The target is a MoaD/ThiS family protein from Sphingomonadales.

Target sequence: MTDGKEARLQIELCGRLADPCGRVVEIAVPDAGLSVTAMLAALEQTHPALRQPLARGRIRACINEVVAPRDAWVAPGDLVALFPPVSGG

Starting nanobody, numbered sequentially along its chain: QWQLVESGGGLVQAGGSLRLSCTASGFTFSELVFGWYRQTAGNEREWVAIIDSSGVTKYADSVKGRFTISRDNAKNTVYLQMNSLKPEDTAVYYCATWEYSIRGLPTYWGQGTPVTVSS

All structures and effects on binding described here are computed predictions, with no laboratory measurement behind them.

Round 1 changes lysine 58 to valine in the binder's CDR2, and the modelled interaction gets much weaker. Lys58 lies against target Trp73, whereas the valine variant cannot be placed reliably on the target. A short, branched side chain may lack the reach to cover the indole ring.

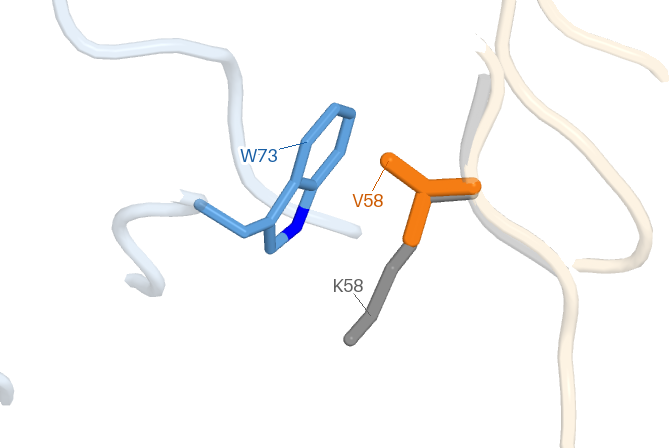
Lysine 58 (gray) to valine (orange), overlaid on the earlier pose, with target Trp73 in blue. Each close-up shows one of several predicted models, with close polar atoms joined by dashes; the text goes by what most predictions agree on, which may be fewer bonds.

In round 2, lysine 58 to threonine also greatly weakens the modelled interaction. Threonine has roughly valine's shape, and its hydroxyl does not appear to compensate for lysine's contact with target Trp73: no dependable binding arrangement emerges.

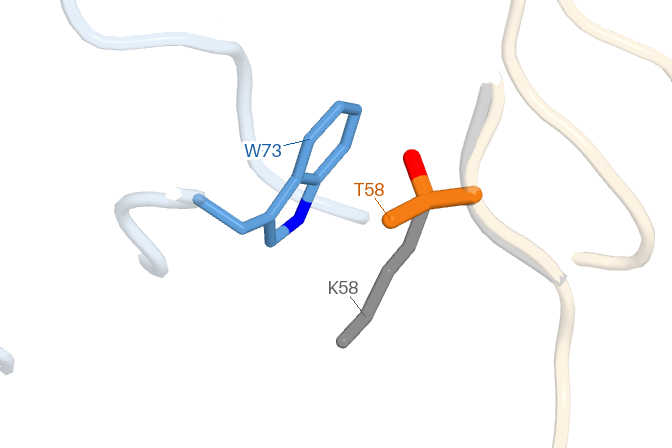
Lysine 58 to threonine, overlaid on the earlier pose beside target Trp73.

Round 3 substitutes aspartate 52 to serine in CDR2, leaving the modelled interaction far weaker. Asp52 hydrogen bonds to target Ser35, but with serine the binder's position becomes uncertain. The shorter, neutral side chain probably cannot sustain that bond.

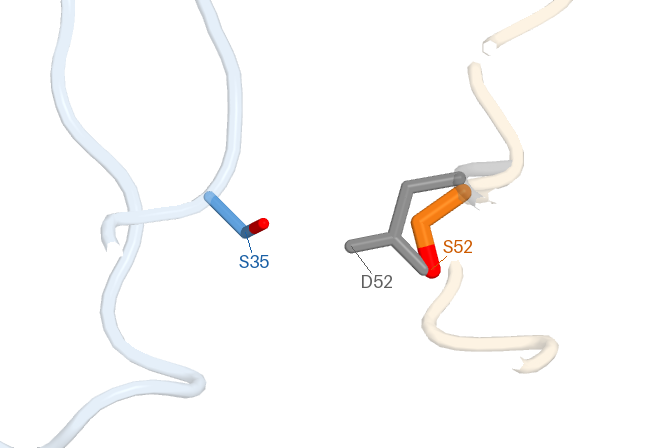
Aspartate 52 to serine, overlaid on the earlier pose beside target Ser35.

Round 4 takes tyrosine 100 to asparagine in CDR3, and the modelled interaction weakens sharply. Tyr100 rests on a helical stretch of the target at Ala41, Ala42 and Gln45. The variant has no well-defined placement, perhaps because asparagine is too short to cover this surface.

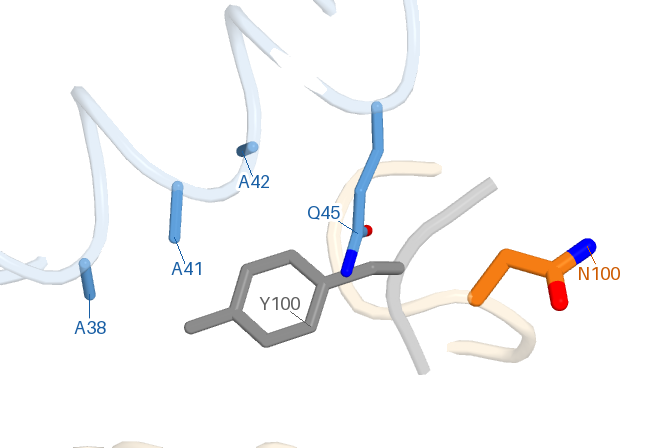
Tyrosine 100 to asparagine, with target Ala38, Ala41, Ala42 and Gln45.

With isoleucine 50 to aspartate in CDR2, round 5 gives a much weaker modelled interaction. Ile50 makes nonpolar contact with target Pro30 and Trp73, and the variant yields no trustworthy complex. Burying a carboxylate against these rings is likely to be costly.

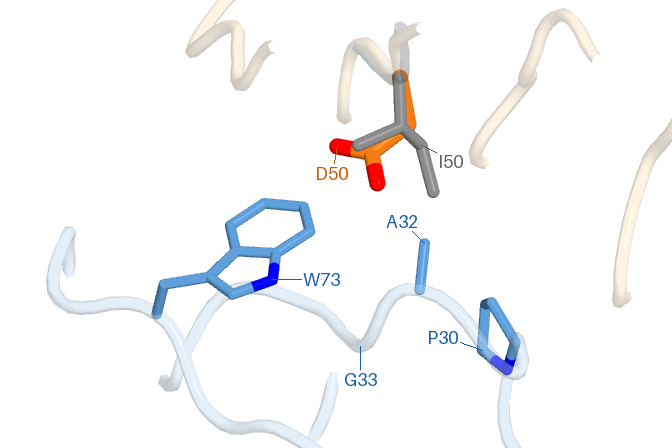
Isoleucine 50 to aspartate, overlaid on the earlier pose near target Pro30, Ala32 and Trp73.

Round 6 changes tyrosine 100 to glutamine, and the modelled interaction stays about the same. Gln100 meets target Thr46 in place of tyrosine's helix contacts. Binder Trp98 and Thr107 gain hydrogen bonds to the backbone of target Lys5, and binder Leu105 trades target Ala42 for Val29. These adjustments may offset the missing ring. The starting sequence remains the working design.

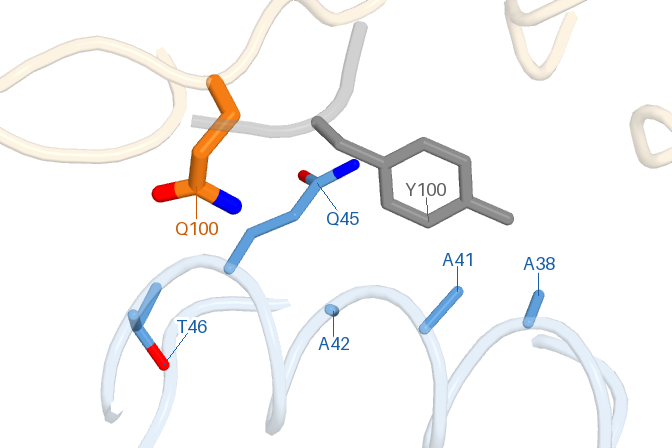
Tyrosine 100 to glutamine, with target Ala41, Ala42, Gln45 and Thr46.

In round 7, serine 101 to glycine in CDR3 makes the modelled interaction much weaker. Ser101 only grazes target Gln45 and Thr46, so its contacts do not explain why the variant lacks a reliable placement. Added loop flexibility is one possible cause.

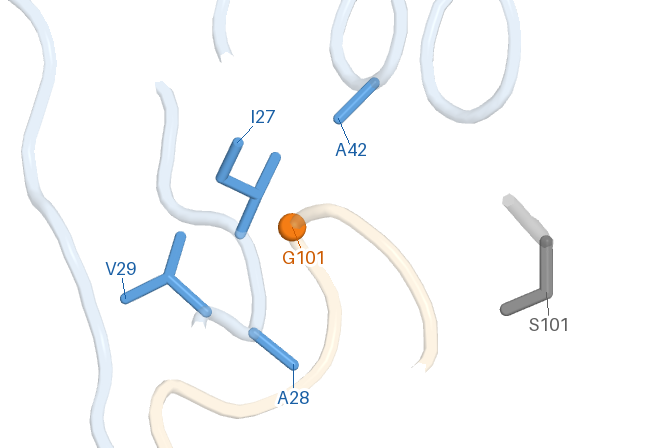
Serine 101 to glycine, overlaid on the earlier pose near target Ile27, Ala28, Val29 and Ala42.

Round 8 substitutes lysine 58 to tyrosine, and the modelled interaction again gets far weaker. An aromatic ring could in principle replace lysine against target Trp73, yet no convincing complex forms. The site may need a slender, flexible chain, a positive charge, or both.

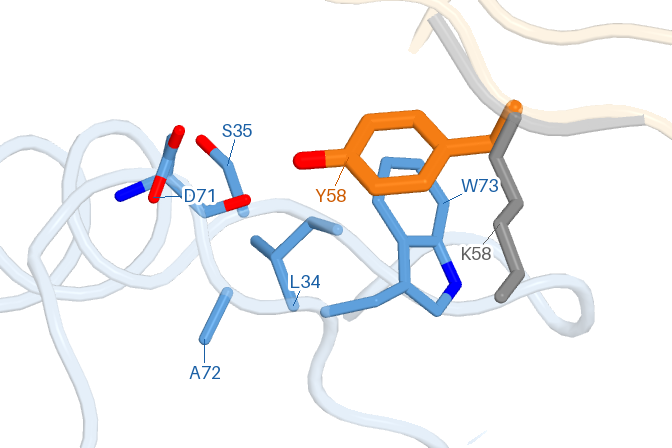
Lysine 58 to tyrosine, overlaid on the earlier pose near target Ser35, Asp71 and Trp73.

Round 9 takes aspartate 52 to glutamate, and the modelled interaction gets much stronger. Glu52 keeps the hydrogen bond to target Ser35, also bonds to its backbone, and lies against Ser35 and Trp73. The extra methylene plausibly brings the carboxylate within better reach of this loop.

The binder also shifts, so that its Trp98 hydrogen bonds to the backbone of target Lys5, while its Tyr100 touches target Ala28 and bonds to that backbone. Binder Ile50, Val56 and Leu105 lose contact with target Pro30, Asp71 and Ala42, respectively. This variant becomes the working design.

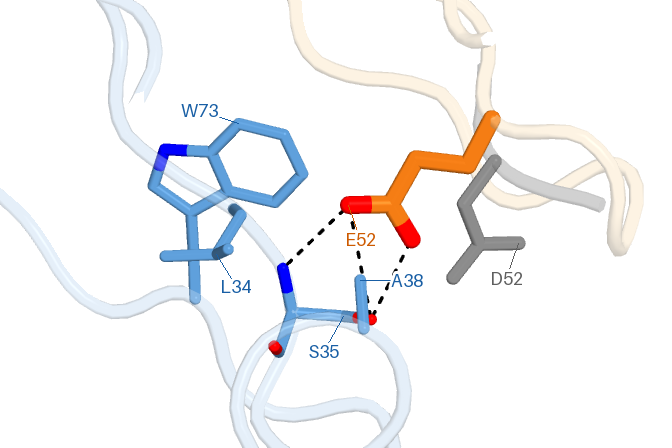
Aspartate 52 to glutamate, with target Leu34, Ser35, Ala38 and Trp73.

In round 10, proline 106 to serine in CDR3 strengthens the modelled interaction. Neither residue holds a lasting contact with the target, so the effect is probably indirect, perhaps through release of proline's backbone constraint. Binder Ile102 gains a main-chain hydrogen bond with target Gln45 and contact with Pro48, and binder Trp47 meets target Asp31. Binder Trp98 and Thr107 lose their bonds to the target's Lys5 backbone, and binder Tyr100 loses its packing against target Ala28. Ser106 joins Glu52 in the working design.

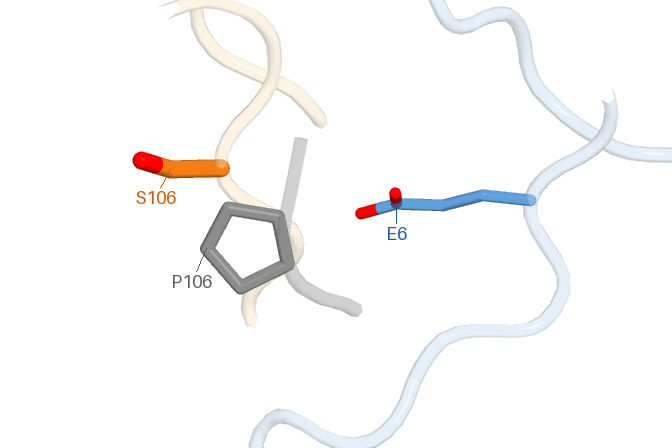
Proline 106 to serine, with target Glu6.

Round 11 changes glutamate 52 to isoleucine, giving a far weaker modelled interaction. Ile52 still touches target Trp73, but the hydrogen bonds and packing at Ser35 disappear. Nonpolar contact alone seems insufficient here.

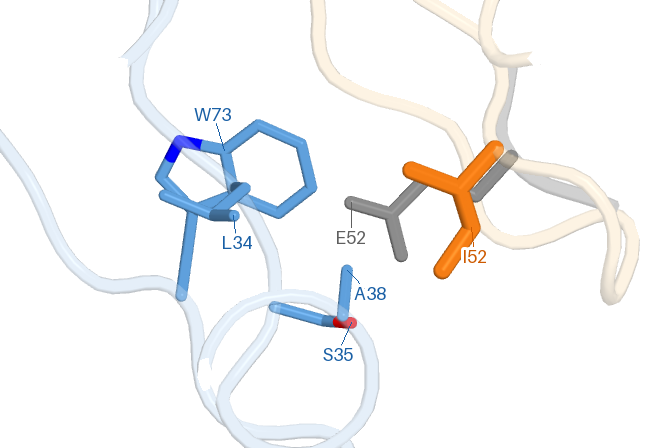
Glutamate 52 to isoleucine, with target Leu34, Ser35, Ala38 and Trp73.

Lysine 58 to glycine, in round 12, greatly weakens the modelled interaction. With no side chain, Gly58 scarcely reaches target Trp73. Binder Glu52 also loses that ring, and binder Trp47 parts from target Asp31, suggesting that lysine helps to seat its neighbours.

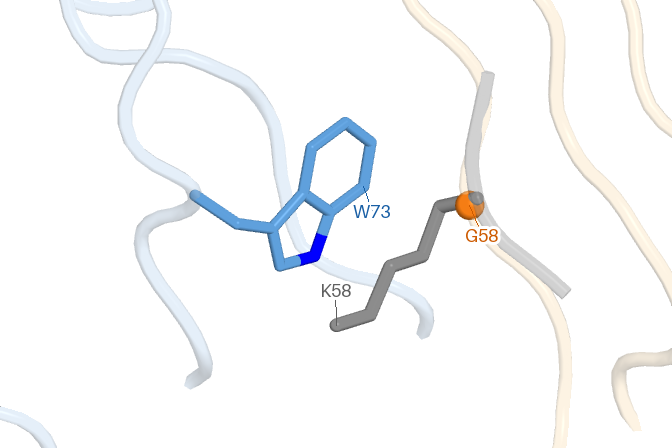
Lysine 58 to glycine, with target Trp73.

Round 13 substitutes glycine 104 to serine in CDR3 and leaves the modelled interaction essentially unchanged. Either residue only brushes target Thr46. Binder Arg103 gains a main-chain hydrogen bond with target Thr46 and both bonds to and lies against His47, while binder Ile102 loses its bond with target Gln45. The exchange appears to balance out, and the working design keeps glycine.

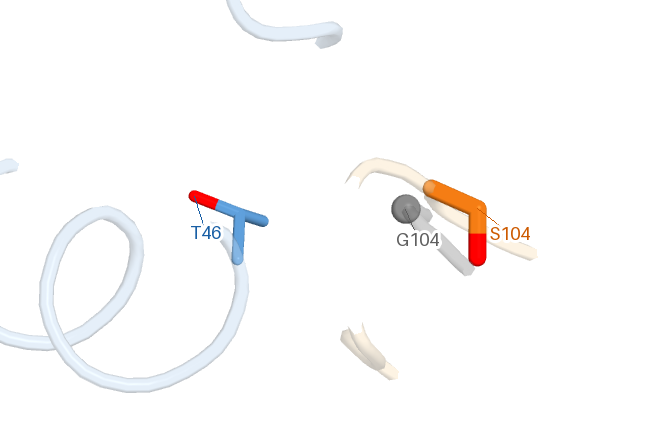
Glycine 104 to serine, with target Thr46.

In round 14, tyrosine 100 to leucine makes the modelled interaction weaker. In the working design, Tyr100 hydrogen bonds to the backbone of target Ala28 and covers Ala42, Gln45 and Thr46, whereas leucine retains only Gln45. Binder Ile102 also loses its bond with target Gln45. New hydrogen bonds from binder Trp98 and Thr107 to target Lys5, and from Thr107 to target Glu6, apparently do not make up the difference.

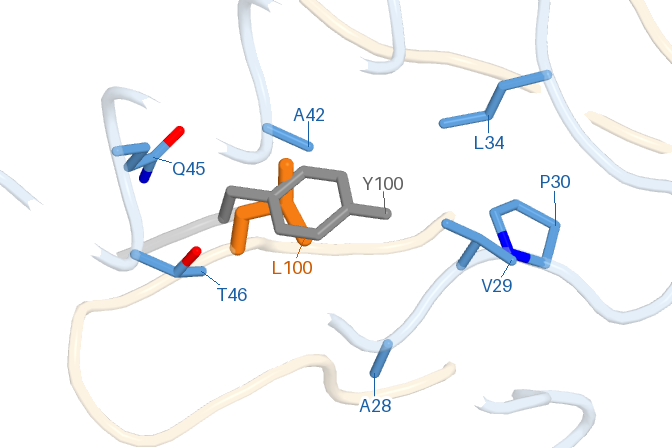
Tyrosine 100 to leucine, with target Ala28, Ala42, Gln45 and Thr46.

Round 15 takes tyrosine 100 to glutamate, and the modelled interaction becomes much weaker. Tyrosine's bond to target Ala28 and its helix contacts give way to an uncertain placement. Since the similarly sized glutamine is tolerated, albeit in an earlier working design, negative charge is the likely problem.

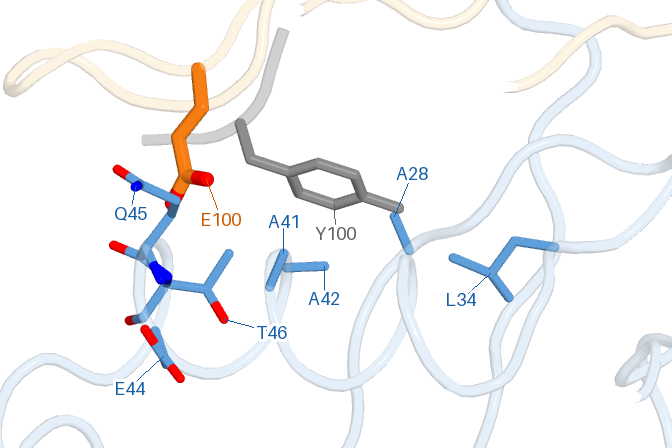
Tyrosine 100 to glutamate, overlaid on the earlier pose near target Ala28, Ala42, Glu44 and Gln45.

After glutamate 99 to tyrosine in CDR3, in round 16, the modelled interaction holds about level. Neither side chain engages the target consistently, and a new contact between binder Trp109 and target Asp3 brings no clear benefit. The substitution is not carried forward.

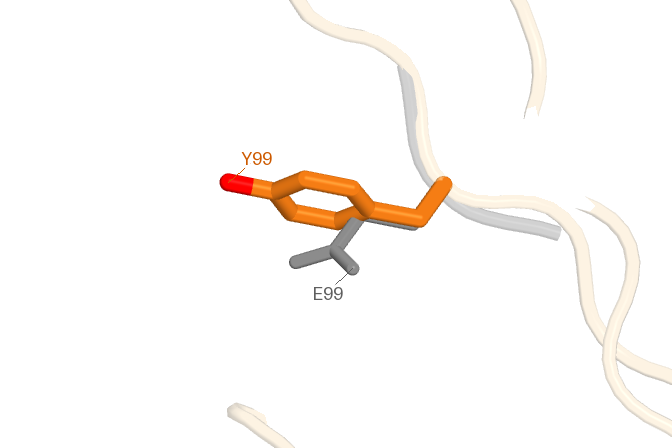
Glutamate 99 to tyrosine, with no target residue close enough to draw.

Round 17 changes tyrosine 100 to tryptophan, and the modelled interaction gets stronger. Trp100 preserves the hydrogen bond to the backbone of target Ala28 and the contacts with Ala42, Gln45 and Thr46, and extends to Pro30 and Leu34. Binder Glu52 also gains contact with target Ala38. The larger indole probably fills more of this partly nonpolar site while still supplying a hydrogen bond donor, and it is retained.

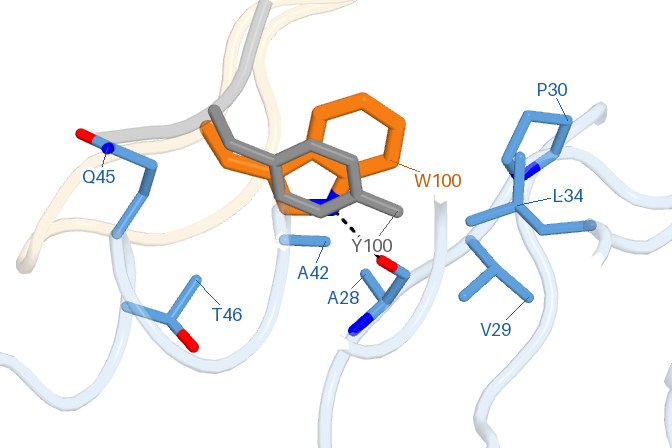
Tyrosine 100 to tryptophan, with target Ala28, Pro30, Leu34, Ala42, Gln45 and Thr46.

The best design of the series combines aspartate 52 to glutamate, proline 106 to serine and tyrosine 100 to tryptophan. Its modelled interaction is much stronger than that of the starting nanobody, and its interface is predicted with confidence.

Final sequence: QWQLVESGGGLVQAGGSLRLSCTASGFTFSELVFGWYRQTAGNEREWVAIIESSGVTKYADSVKGRFTISRDNAKNTVYLQMNSLKPEDTAVYYCATWEWSIRGLSTYWGQGTPVTVSS

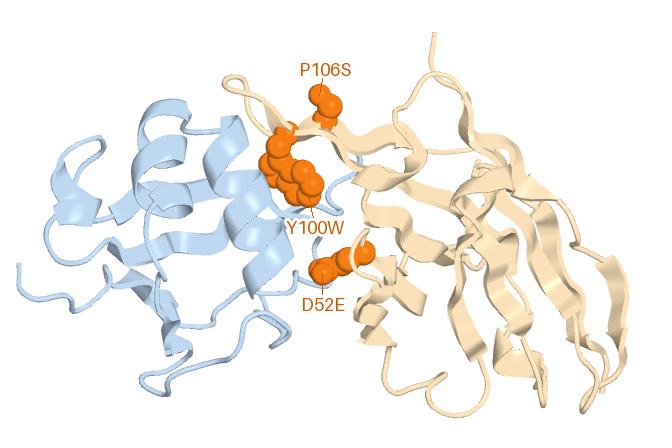
The whole final complex, with the target in pale blue, the binder in pale orange and the side chains that differ from the start as orange spheres.

The predictions favor a binder that engages target Ser35 and Trp73 through CDR2. Glutamate is the best residue tried at binder position 52, apparently because it combines reach with hydrogen bonding. The target's Trp73 ring is best served by nonpolar Ile50 and the long, positively charged Lys58. In CDR3, position 100 does best with a large aromatic side chain that can donate a hydrogen bond to target Ala28 while spanning Pro30, Leu34 and the helix from Ala42 to Thr46. Serine is preferred over glycine at 101 and over proline at 106, probably for reasons of loop shape.

Other binder positions support the predicted interface but are not varied here. Framework Tyr37 and Trp47 meet target Asp31, and framework Glu44 forms a salt bridge with target Lys5. In CDR3, Trp98 and Leu105 cover the target strand from Ala28 to Pro30, and Ile102 meets target Gln45 and Pro48.

On the binder, the predictions argue against aspartate at 50, serine or isoleucine at 52, shorter or aromatic replacements for Lys58, and asparagine, glutamate or, less severely, leucine at 100.